The target was a DUF305 domain-containing protein from Enterobacterales, and the sequence used may represent just one domain of it. The binding site lay on a helical surface where exposed leucine and isoleucine side chains were interspersed with polar and charged ones.

Target sequence: MKHIYNLFLASLFTPLFYLPAAWAQSGGHPHTATPHAHYQDDPAFITKMDKIMVEMHQGMSEVALTGNKDIDFMIMMIPHHQGAIDMSRLILETSQDKEVQNMALSIITEQENEIAIMNQLIKEKKNAH

The starting design, a 63-residue minibinder: MRYFKSKKAVEEAQANNAKVFAEIKKRLEKEMGGPLTREQLAVVLRVERKSRRFFRRLAREFD

Co-folded model of the target and the binder:
Amino acid sequence: MKHIYNLFLASLFTPLFYLPAAWAQSGGHPHTATPHAHYQDDPAFITKMDKIMVEMHQGMSEVALTGNKDIDFMIMMIPHHQGAIDMSRLILETSQDKEVQNMALSIITEQENEIAIMNQLIKEKKNAH
Amino acid sequence: MRYFKSKKAVEEAQANNAKVFAEIKKRLEKEMGGPLTREQLAVVLRVERKSRRFFRRLAREFD
Repeated sequence: MKHIYNLFLASLFTPLFYLPAAWAQSGGHPHTATPHAHYQDDPAFITKMDKIMVEMHQGMSEVALTGNKDIDFMIMMIPHHQGAIDMSRLILETSQDKEVQNMALSIITEQENEIAIMNQLIKEKKNAH
Repeated sequence: MRYFKSKKAVEEAQANNAKVFAEIKKRLEKEMGGPLTREQLAVVLRVERKSRRFFRRLAREFD
């Protein structure tokens, strides 16, 4: 019980801290299809997931940095959060597993809220002059 | 606390955050093609309660 929900709900930023490393290990290489990797309800699932990861990495690397480390952290985290949201929306389109559906919904809800908070904090810190 | 200059600023952020959850719920309902089921709504509300507790804790640091 505790392990399933706490892995994603207990840490607002911990998944983001690990995503770049995990993305670098898998996102830079096309997946080799296995004999049983048939997603009849979403045949292009891996291709869609790979596209989201590429767009996320591109968004993080292309942001205009301000030179303020605290602001720039949040500027980079926003596209990173958006990538996690997009992956979660993708699995929600076809998933029939209630635990996975709830996890994806929790991710979307938490990370959309965090994007809103980070945008507000960026605005306030830029206006601090 | 260092993010916000006063308790009033935290309370304003908390009020804005409540609006953010209303927008999240509305967007999810549009994408899913209808009202959230009771189970789906419970997930959204659990996250909202966690966020509300976070803001209450921040506000108390100014007491």

The binder laid two helices against the target, covering its Leu105, Thr109, Asn113 and Ile117. A binder loop reached target Leu121 at one end of the site, while helix 1 met target Arg89 at the other. All structures and binding outcomes described here came from computation, not from experiment.

## Mutant 1: Leu28 to Thr

With Leu28 to Thr installed, the design was predicted to be a superior binder, and it became the running best. In helix 1, Leu28 had rested against target Leu105, whereas threonine only grazed Arg89, Leu92 and Leu105. Binder Val44 took up contact with Leu105, and binder Arg27 lost its salt bridge to target Glu112. A small, partly polar residue may have suited this boundary between charged and hydrophobic surface.

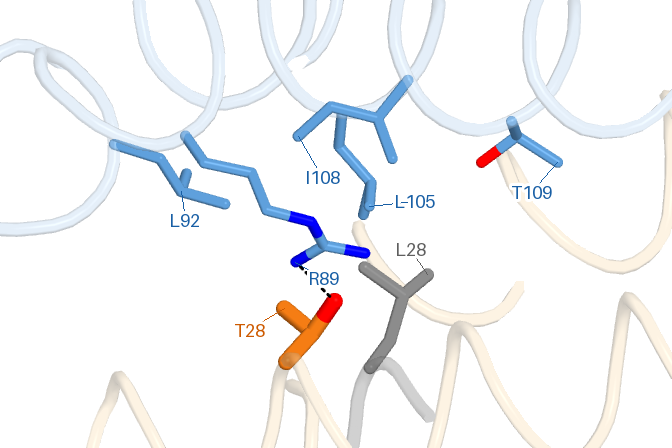
Leu28 to Thr, with the old side chain in gray, the new in orange, and target residues including Arg89, Leu92 and Leu105 in blue. Each close-up shows one of several predicted models, with close polar atoms joined by dashes; the description keeps to bonds found in a majority of the models.

## Mutant 2: Ala13 to Thr

Predicted affinity following Ala13 to Thr turned out lower. Both side chains lay against target Gln120 from helix 1, so the added hydroxyl and methyl groups found no new partner. The contacts did not explain the decline, although threonine is generally less at home in a helix than alanine.

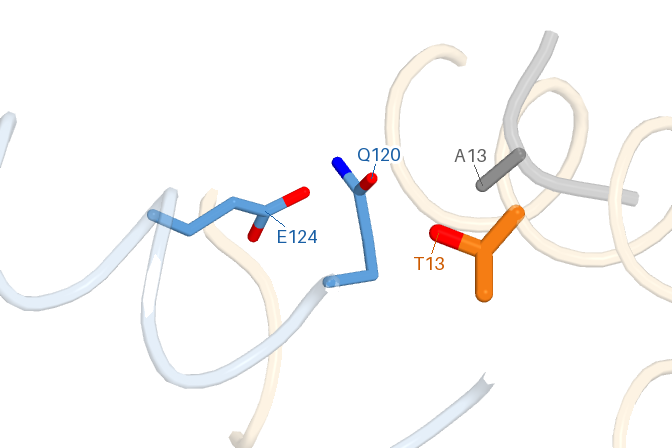
Ala13 to Thr, beside target Gln120 and Glu124.

## Mutant 3: Ile24 to Thr

Computed affinity for the target after Ile24 to Thr was reduced. This helix 1 isoleucine had covered target Thr109 and Glu112. Threonine stayed against Glu112 and hydrogen-bonded to it, but no longer reached Thr109, and binder Ser51 lost its hydrogen bond to target Asn113. The new polar contacts, including a restored salt bridge from binder Arg27, apparently did not repay those losses.

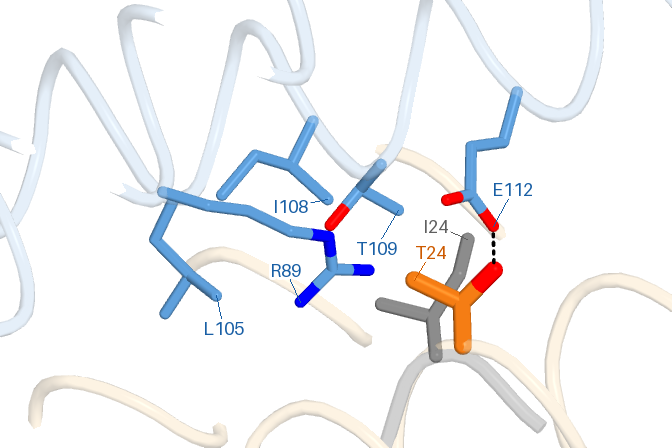
Ile24 to Thr, near target Ile108, Thr109 and Glu112.

## Mutant 4: Val43 to Ala

The Val43 to Ala mutant was expected to bind far less avidly than the running best. Val43, in helix 2, had nestled against target Leu105 and Ser106. With alanine, the binder could not be placed reliably on the target. So large a response to removing two methyl groups suggested that this packing anchored the helix.

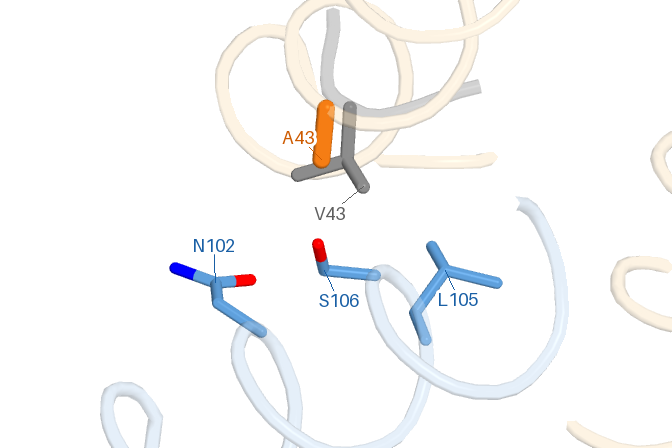
Val43 to Ala, with target Asn102, Leu105 and Ser106.

## Mutant 5: Ile24 to Asn and Val47 to Thr

Once Ile24 to Asn and Val47 to Thr were introduced, binding was expected to fall sharply relative to the running best. The original residues had converged on target Thr109 from separate helices, with Ile24 also touching Glu112 and Val47 touching Glu110. No dependable complex emerged. Making both polar probably disrupted a shared hydrophobic patch, though their effects could not be separated.

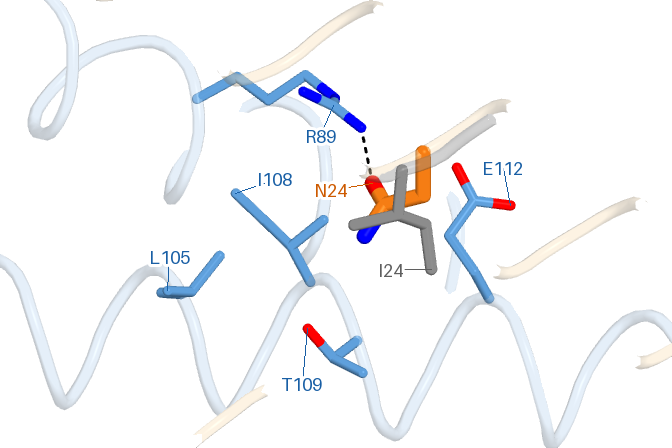
Ile24 to Asn, with target Ile108, Thr109 and Glu112.

## Mutant 6: Asn17 to Gln and Val43 to Lys

With Asn17 to Gln and Val43 to Lys installed, the design was modelled as a far inferior binder. Its position on the target became uncertain. Glutamine lengthened a helix 1 side chain that had hydrogen-bonded to target Asn113, while lysine put a long, charged chain where valine had fitted against Leu105 and Ser106. Either could have been responsible.

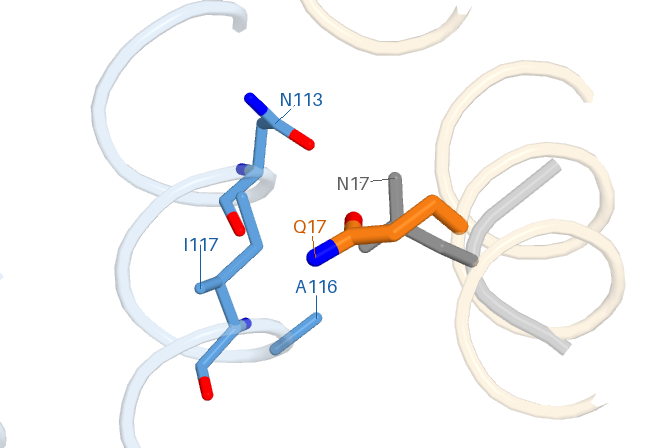
Asn17 to Gln, laid onto the earlier design's pose, near target Asn113, Ala116 and Ile117.

## Mutant 7: Tyr3 to Arg and Thr28 to Gln

Predicted affinity following Tyr3 to Arg and Thr28 to Gln turned out much lower. In the loop, Tyr3 had leaned on target Leu121 and Lys125, while Thr28 had brushed the opposite end of the site. Arginine might have been repelled by Lys125, or glutamine might have been too long, but there was no trustworthy bound structure to distinguish these possibilities.

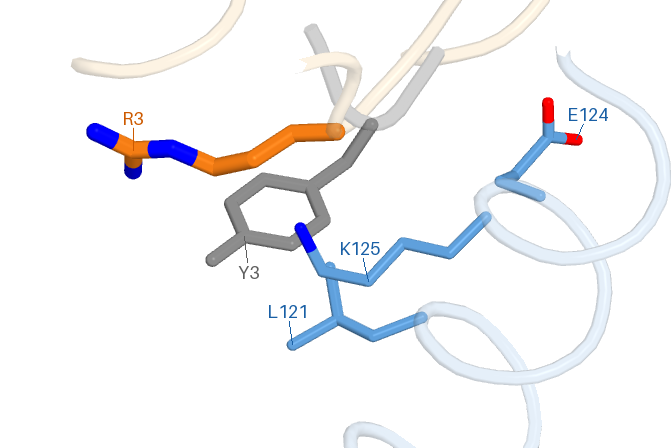
Tyr3 to Arg, with target Leu121, Glu124 and Lys125.

## Mutant 8: Phe54 to Leu

Modelled affinity after Phe54 to Leu was reduced. The phenyl ring had extended from helix 2 onto target Ile117, which leucine scarcely reached. Hydrophobic character alone seemed insufficient here without the size to span the gap.

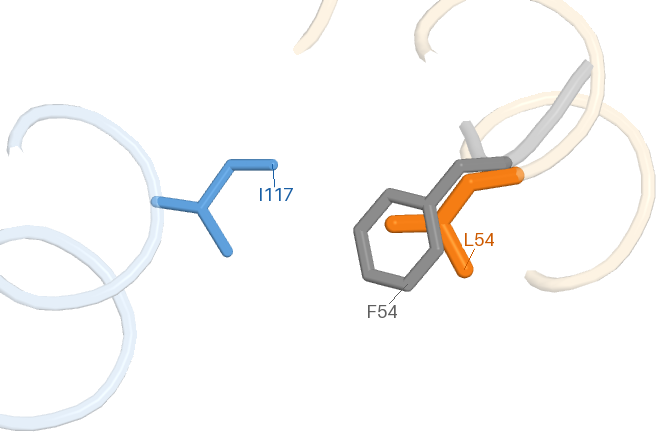
Phe54 to Leu, opposite target Ile117.

## Mutant 9: Phe4 to Trp

The Phe4 to Trp mutant was predicted to bind less avidly than the running best. Phe4, in the loop, had lain across target Gln120, Leu121 and Glu124, and tryptophan retained only the latter two. Hydrogen bonds appeared from binder Tyr3 to target Lys125 and from the binder's Ala13 backbone to Gln120, but the larger ring may have fitted less well.

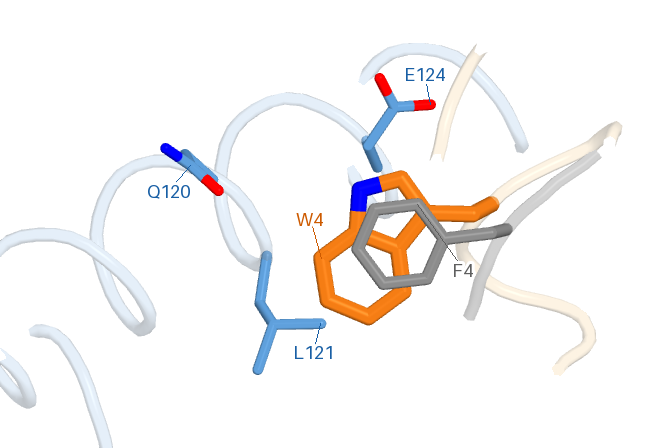
Phe4 to Trp, with the old binder laid onto the new pose, beside target Gln120, Leu121 and Glu124.

## Mutant 10: Tyr3 to Leu and Asn17 to Ser

Once Tyr3 to Leu and Asn17 to Ser were made, binding was expected to increase, and both were carried forward. Leucine gave up tyrosine's contact with target Lys125 and only skimmed Leu121. Serine preserved the hydrogen bond to target Asn113 with a shorter side chain. Binder Lys5 and Val43 gained contacts with target Glu124 and Asn102, respectively, hinting at a closer fit, although neither mutation could be credited alone.

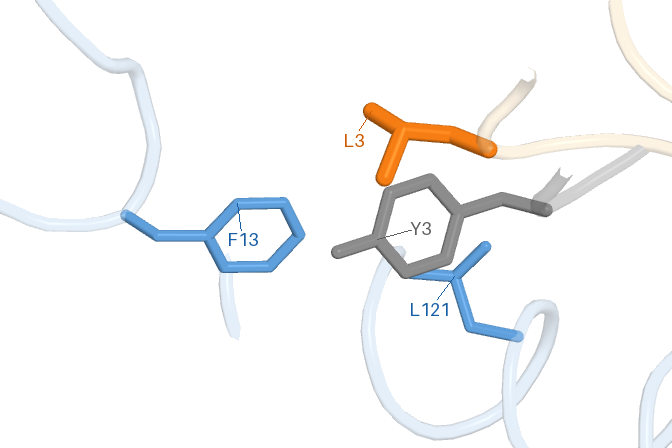
Tyr3 to Leu, with the old binder laid onto the new pose, near target Phe13 and Leu121.

## Mutant 11: Asn16 to His and Arg53 to His

With Asn16 to His and Arg53 to His installed, the design was predicted to be an inferior binder. In helix 1, His16 settled against target Ala116, which asparagine had hardly touched, but binder Lys5 lost contact with target Glu124. Position 53, in helix 2, had no consistent target partner before or after. These contacts did not identify a cause.

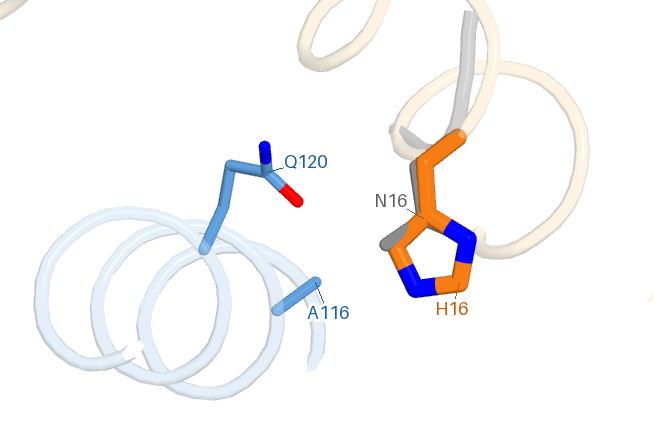
Asn16 to His, beside target Ala116 and Gln120.

## Mutant 12: Arg27 to Lys

Computed affinity following Arg27 to Lys turned out higher, making this the running best. Like arginine, the helix 1 lysine lay against target Arg89 despite their shared positive charge, so local contacts did not explain the gain. Farther away, binder Lys50 hydrogen-bonded to the backbone of target Ser11, and binder Phe54 and Arg57 met target Phe8 and Leu7. This N-terminal stretch, outside the helical site, may have contributed, but its link to the mutation was unclear.

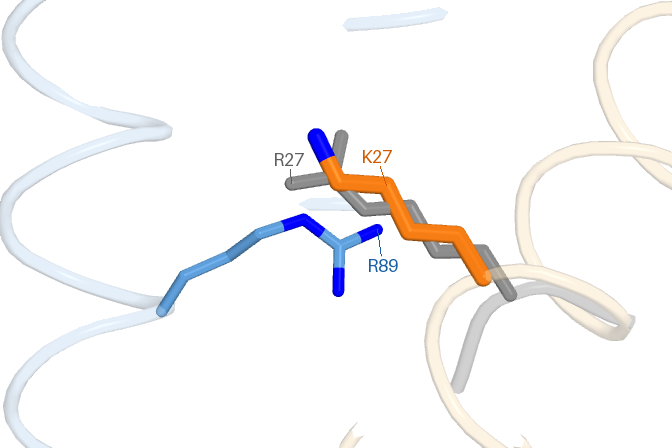
Arg27 to Lys, next to target Arg89.

## Mutant 13: Phe4 to Arg and Glu31 to Tyr

Predicted affinity after Phe4 to Arg and Glu31 to Tyr was greatly reduced. One mutation replaced the ring on target Leu121 with a charged chain. The other removed the helix 1 carboxylate that had formed a salt bridge with target Arg89. No credible docking remained, perhaps because both ends of the interface were disturbed together.

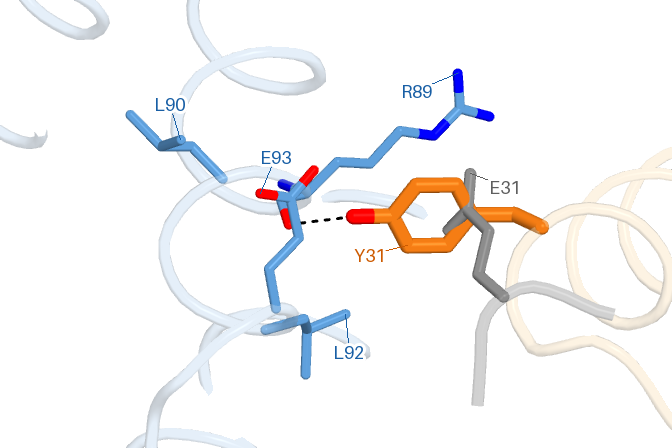
Glu31 to Tyr, among target Arg89, Leu90, Leu92 and Glu93.

## Mutant 14: Phe4 to Trp in a later background

This Phe4 to Trp mutant was expected to bind much less avidly than the running best. Tryptophan kept target Leu121 and Glu124 but exchanged Gln120 for Ile117. Binder Lys50, Phe54 and Arg57 also lost their contacts with the target's N-terminal stretch, suggesting that extra bulk in the loop had effects well beyond it.

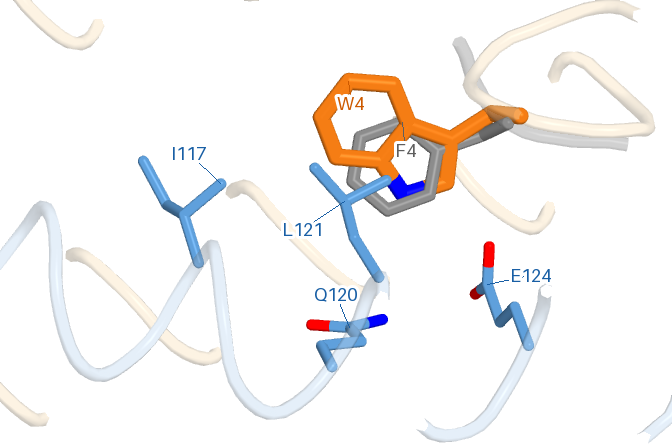
Phe4 to Trp, with target Ile117, Gln120, Leu121 and Glu124.

## Mutant 15: Phe4 to Trp and Asn16 to Val

Once Phe4 to Trp was paired with Asn16 to Val, binding was expected to decrease relative to the running best. Tryptophan here retained phenylalanine's partners, though contacts with target Ser11 and Leu7 were lost. Val16 pressed against target Gln120, whereas asparagine had merely grazed Ala116. The setback was milder than with tryptophan alone, suggesting that valine helped in this setting.

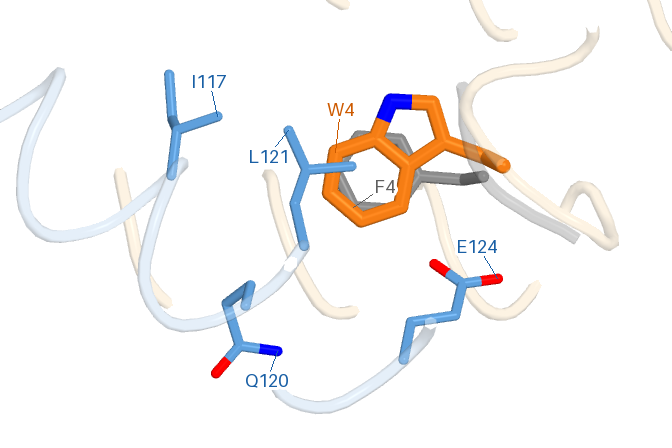
Phe4 to Trp in the double mutant, near target Ile117, Gln120, Leu121 and Glu124.

## Mutant 16: Phe21 to Leu

With Phe21 to Leu installed, the design was modelled as a much poorer binder. From helix 1, Phe21 had spanned target Thr109 and Asn113 at the centre of the site, but leucine reached only Asn113. A hydrogen bond that binder Thr28 had by then formed with target Arg89 vanished, as did contacts with target Ser11 and Phe8. The broad ring probably helped seat the whole binder.

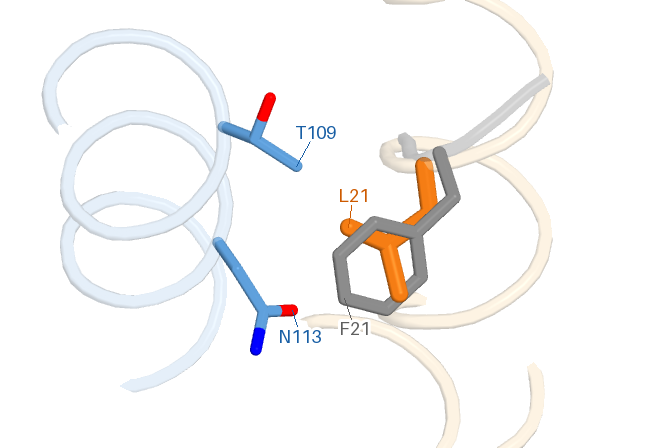
Phe21 to Leu, facing target Thr109 and Asn113.

## Mutant 17: Leu3 to Tyr and Val47 to Thr

Predicted affinity following Leu3 to Tyr and Val47 to Thr turned out far lower. In the running best, Leu3 touched target Ile4, Tyr5 and Leu121, of which tyrosine kept only Leu121. Contacts with target Ser11 and Leu7 also disappeared. Thr47 still met target Thr109 and Glu110, but burying a hydroxyl in place of a methyl may have been costly. Neither mutation was tested alone.

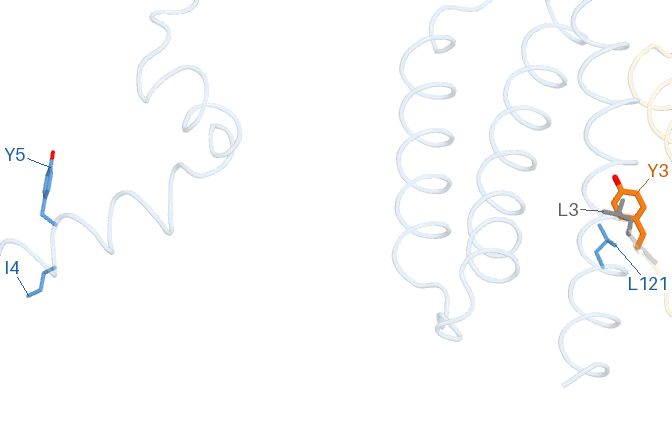
Leu3 to Tyr, with target Ile4, Tyr5 and Leu121.

## Mutant 18: Asn16 to Val and Ile24 to Thr

Computed affinity after Asn16 to Val and Ile24 to Thr was improved, and both were kept. Val16 lightly touched target Gln120 as well as Ala116, and binder Ala13 and Val20, respectively, gained packing against those residues. Thr24 kept target Glu112 but gave up Thr109. Binder Lys50 lost its salt bridge to target Glu110, and contacts with target Ser11 and Phe8 went too, so these appeared dispensable. Because Thr24 alone had been unfavorable earlier, and Val16 had softened the tryptophan penalty, valine was a plausible contributor, but the differing backgrounds left the credit unresolved.

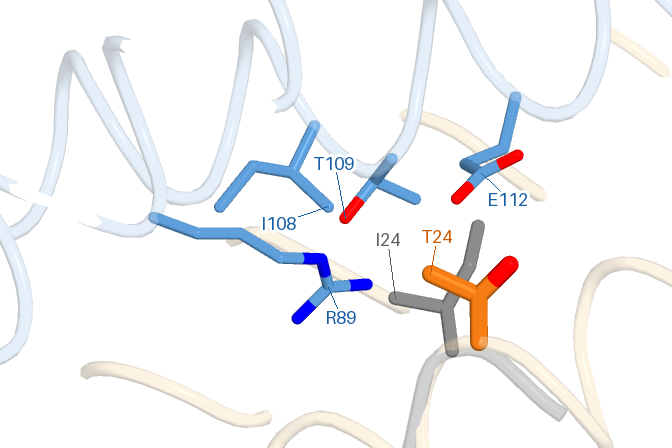
Ile24 to Thr, with target Arg89, Ile108, Thr109 and Glu112.

## The resulting interface

Mutant 18 was the best design overall and was predicted to bind far better than the start. It carried Tyr3 to Leu, Asn16 to Val, Asn17 to Ser, Ile24 to Thr, Arg27 to Lys and Leu28 to Thr.

Final sequence: MRLFKSKKAVEEAQAVSAKVFAETKKKTEKEMGGPLTREQLAVVLRVERKSRRFFRRLAREFD

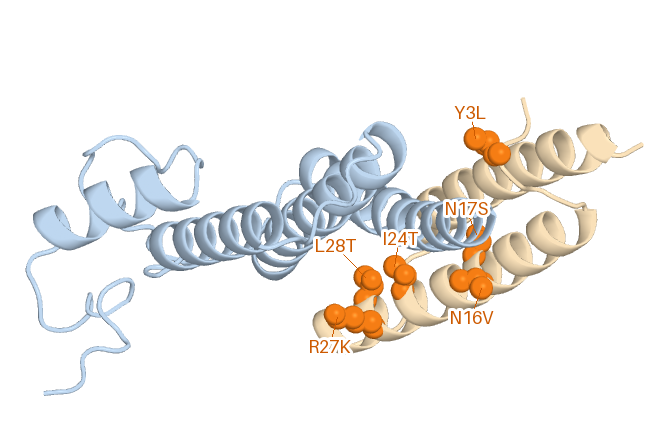
The whole final complex, with the target in pale blue, the binder in pale orange, and side chains that differ from the start as orange spheres.

The predictions favored nonpolar side chains of well-matched size along the target's helical surface. The clearest cases were binder Val43 against target Leu105 and Ser106, Phe21 across Thr109 and Asn113, Phe54 on Ile117, and Phe4 on Gln120, Leu121 and Glu124. Binder Val47, over Thr109, probably belonged with them, although it was only changed alongside other residues.

Around that core, the favored design used compact polar groups: binder Ser17 and Ser51 hydrogen-bonded to target Asn113, while Thr28 and Glu31 offered target Arg89 a hydrogen bond and a salt bridge. The predictions also preferred alanine to threonine at binder position 13, lysine to arginine at 27 and, tentatively, valine at 16, while threonine at 24 depended on context. They argued against shrinking Val43, trading Phe21 or Phe54 for leucine, enlarging Phe4 to tryptophan and, less certainly, placing polar or charged side chains at binder positions 43 and 47.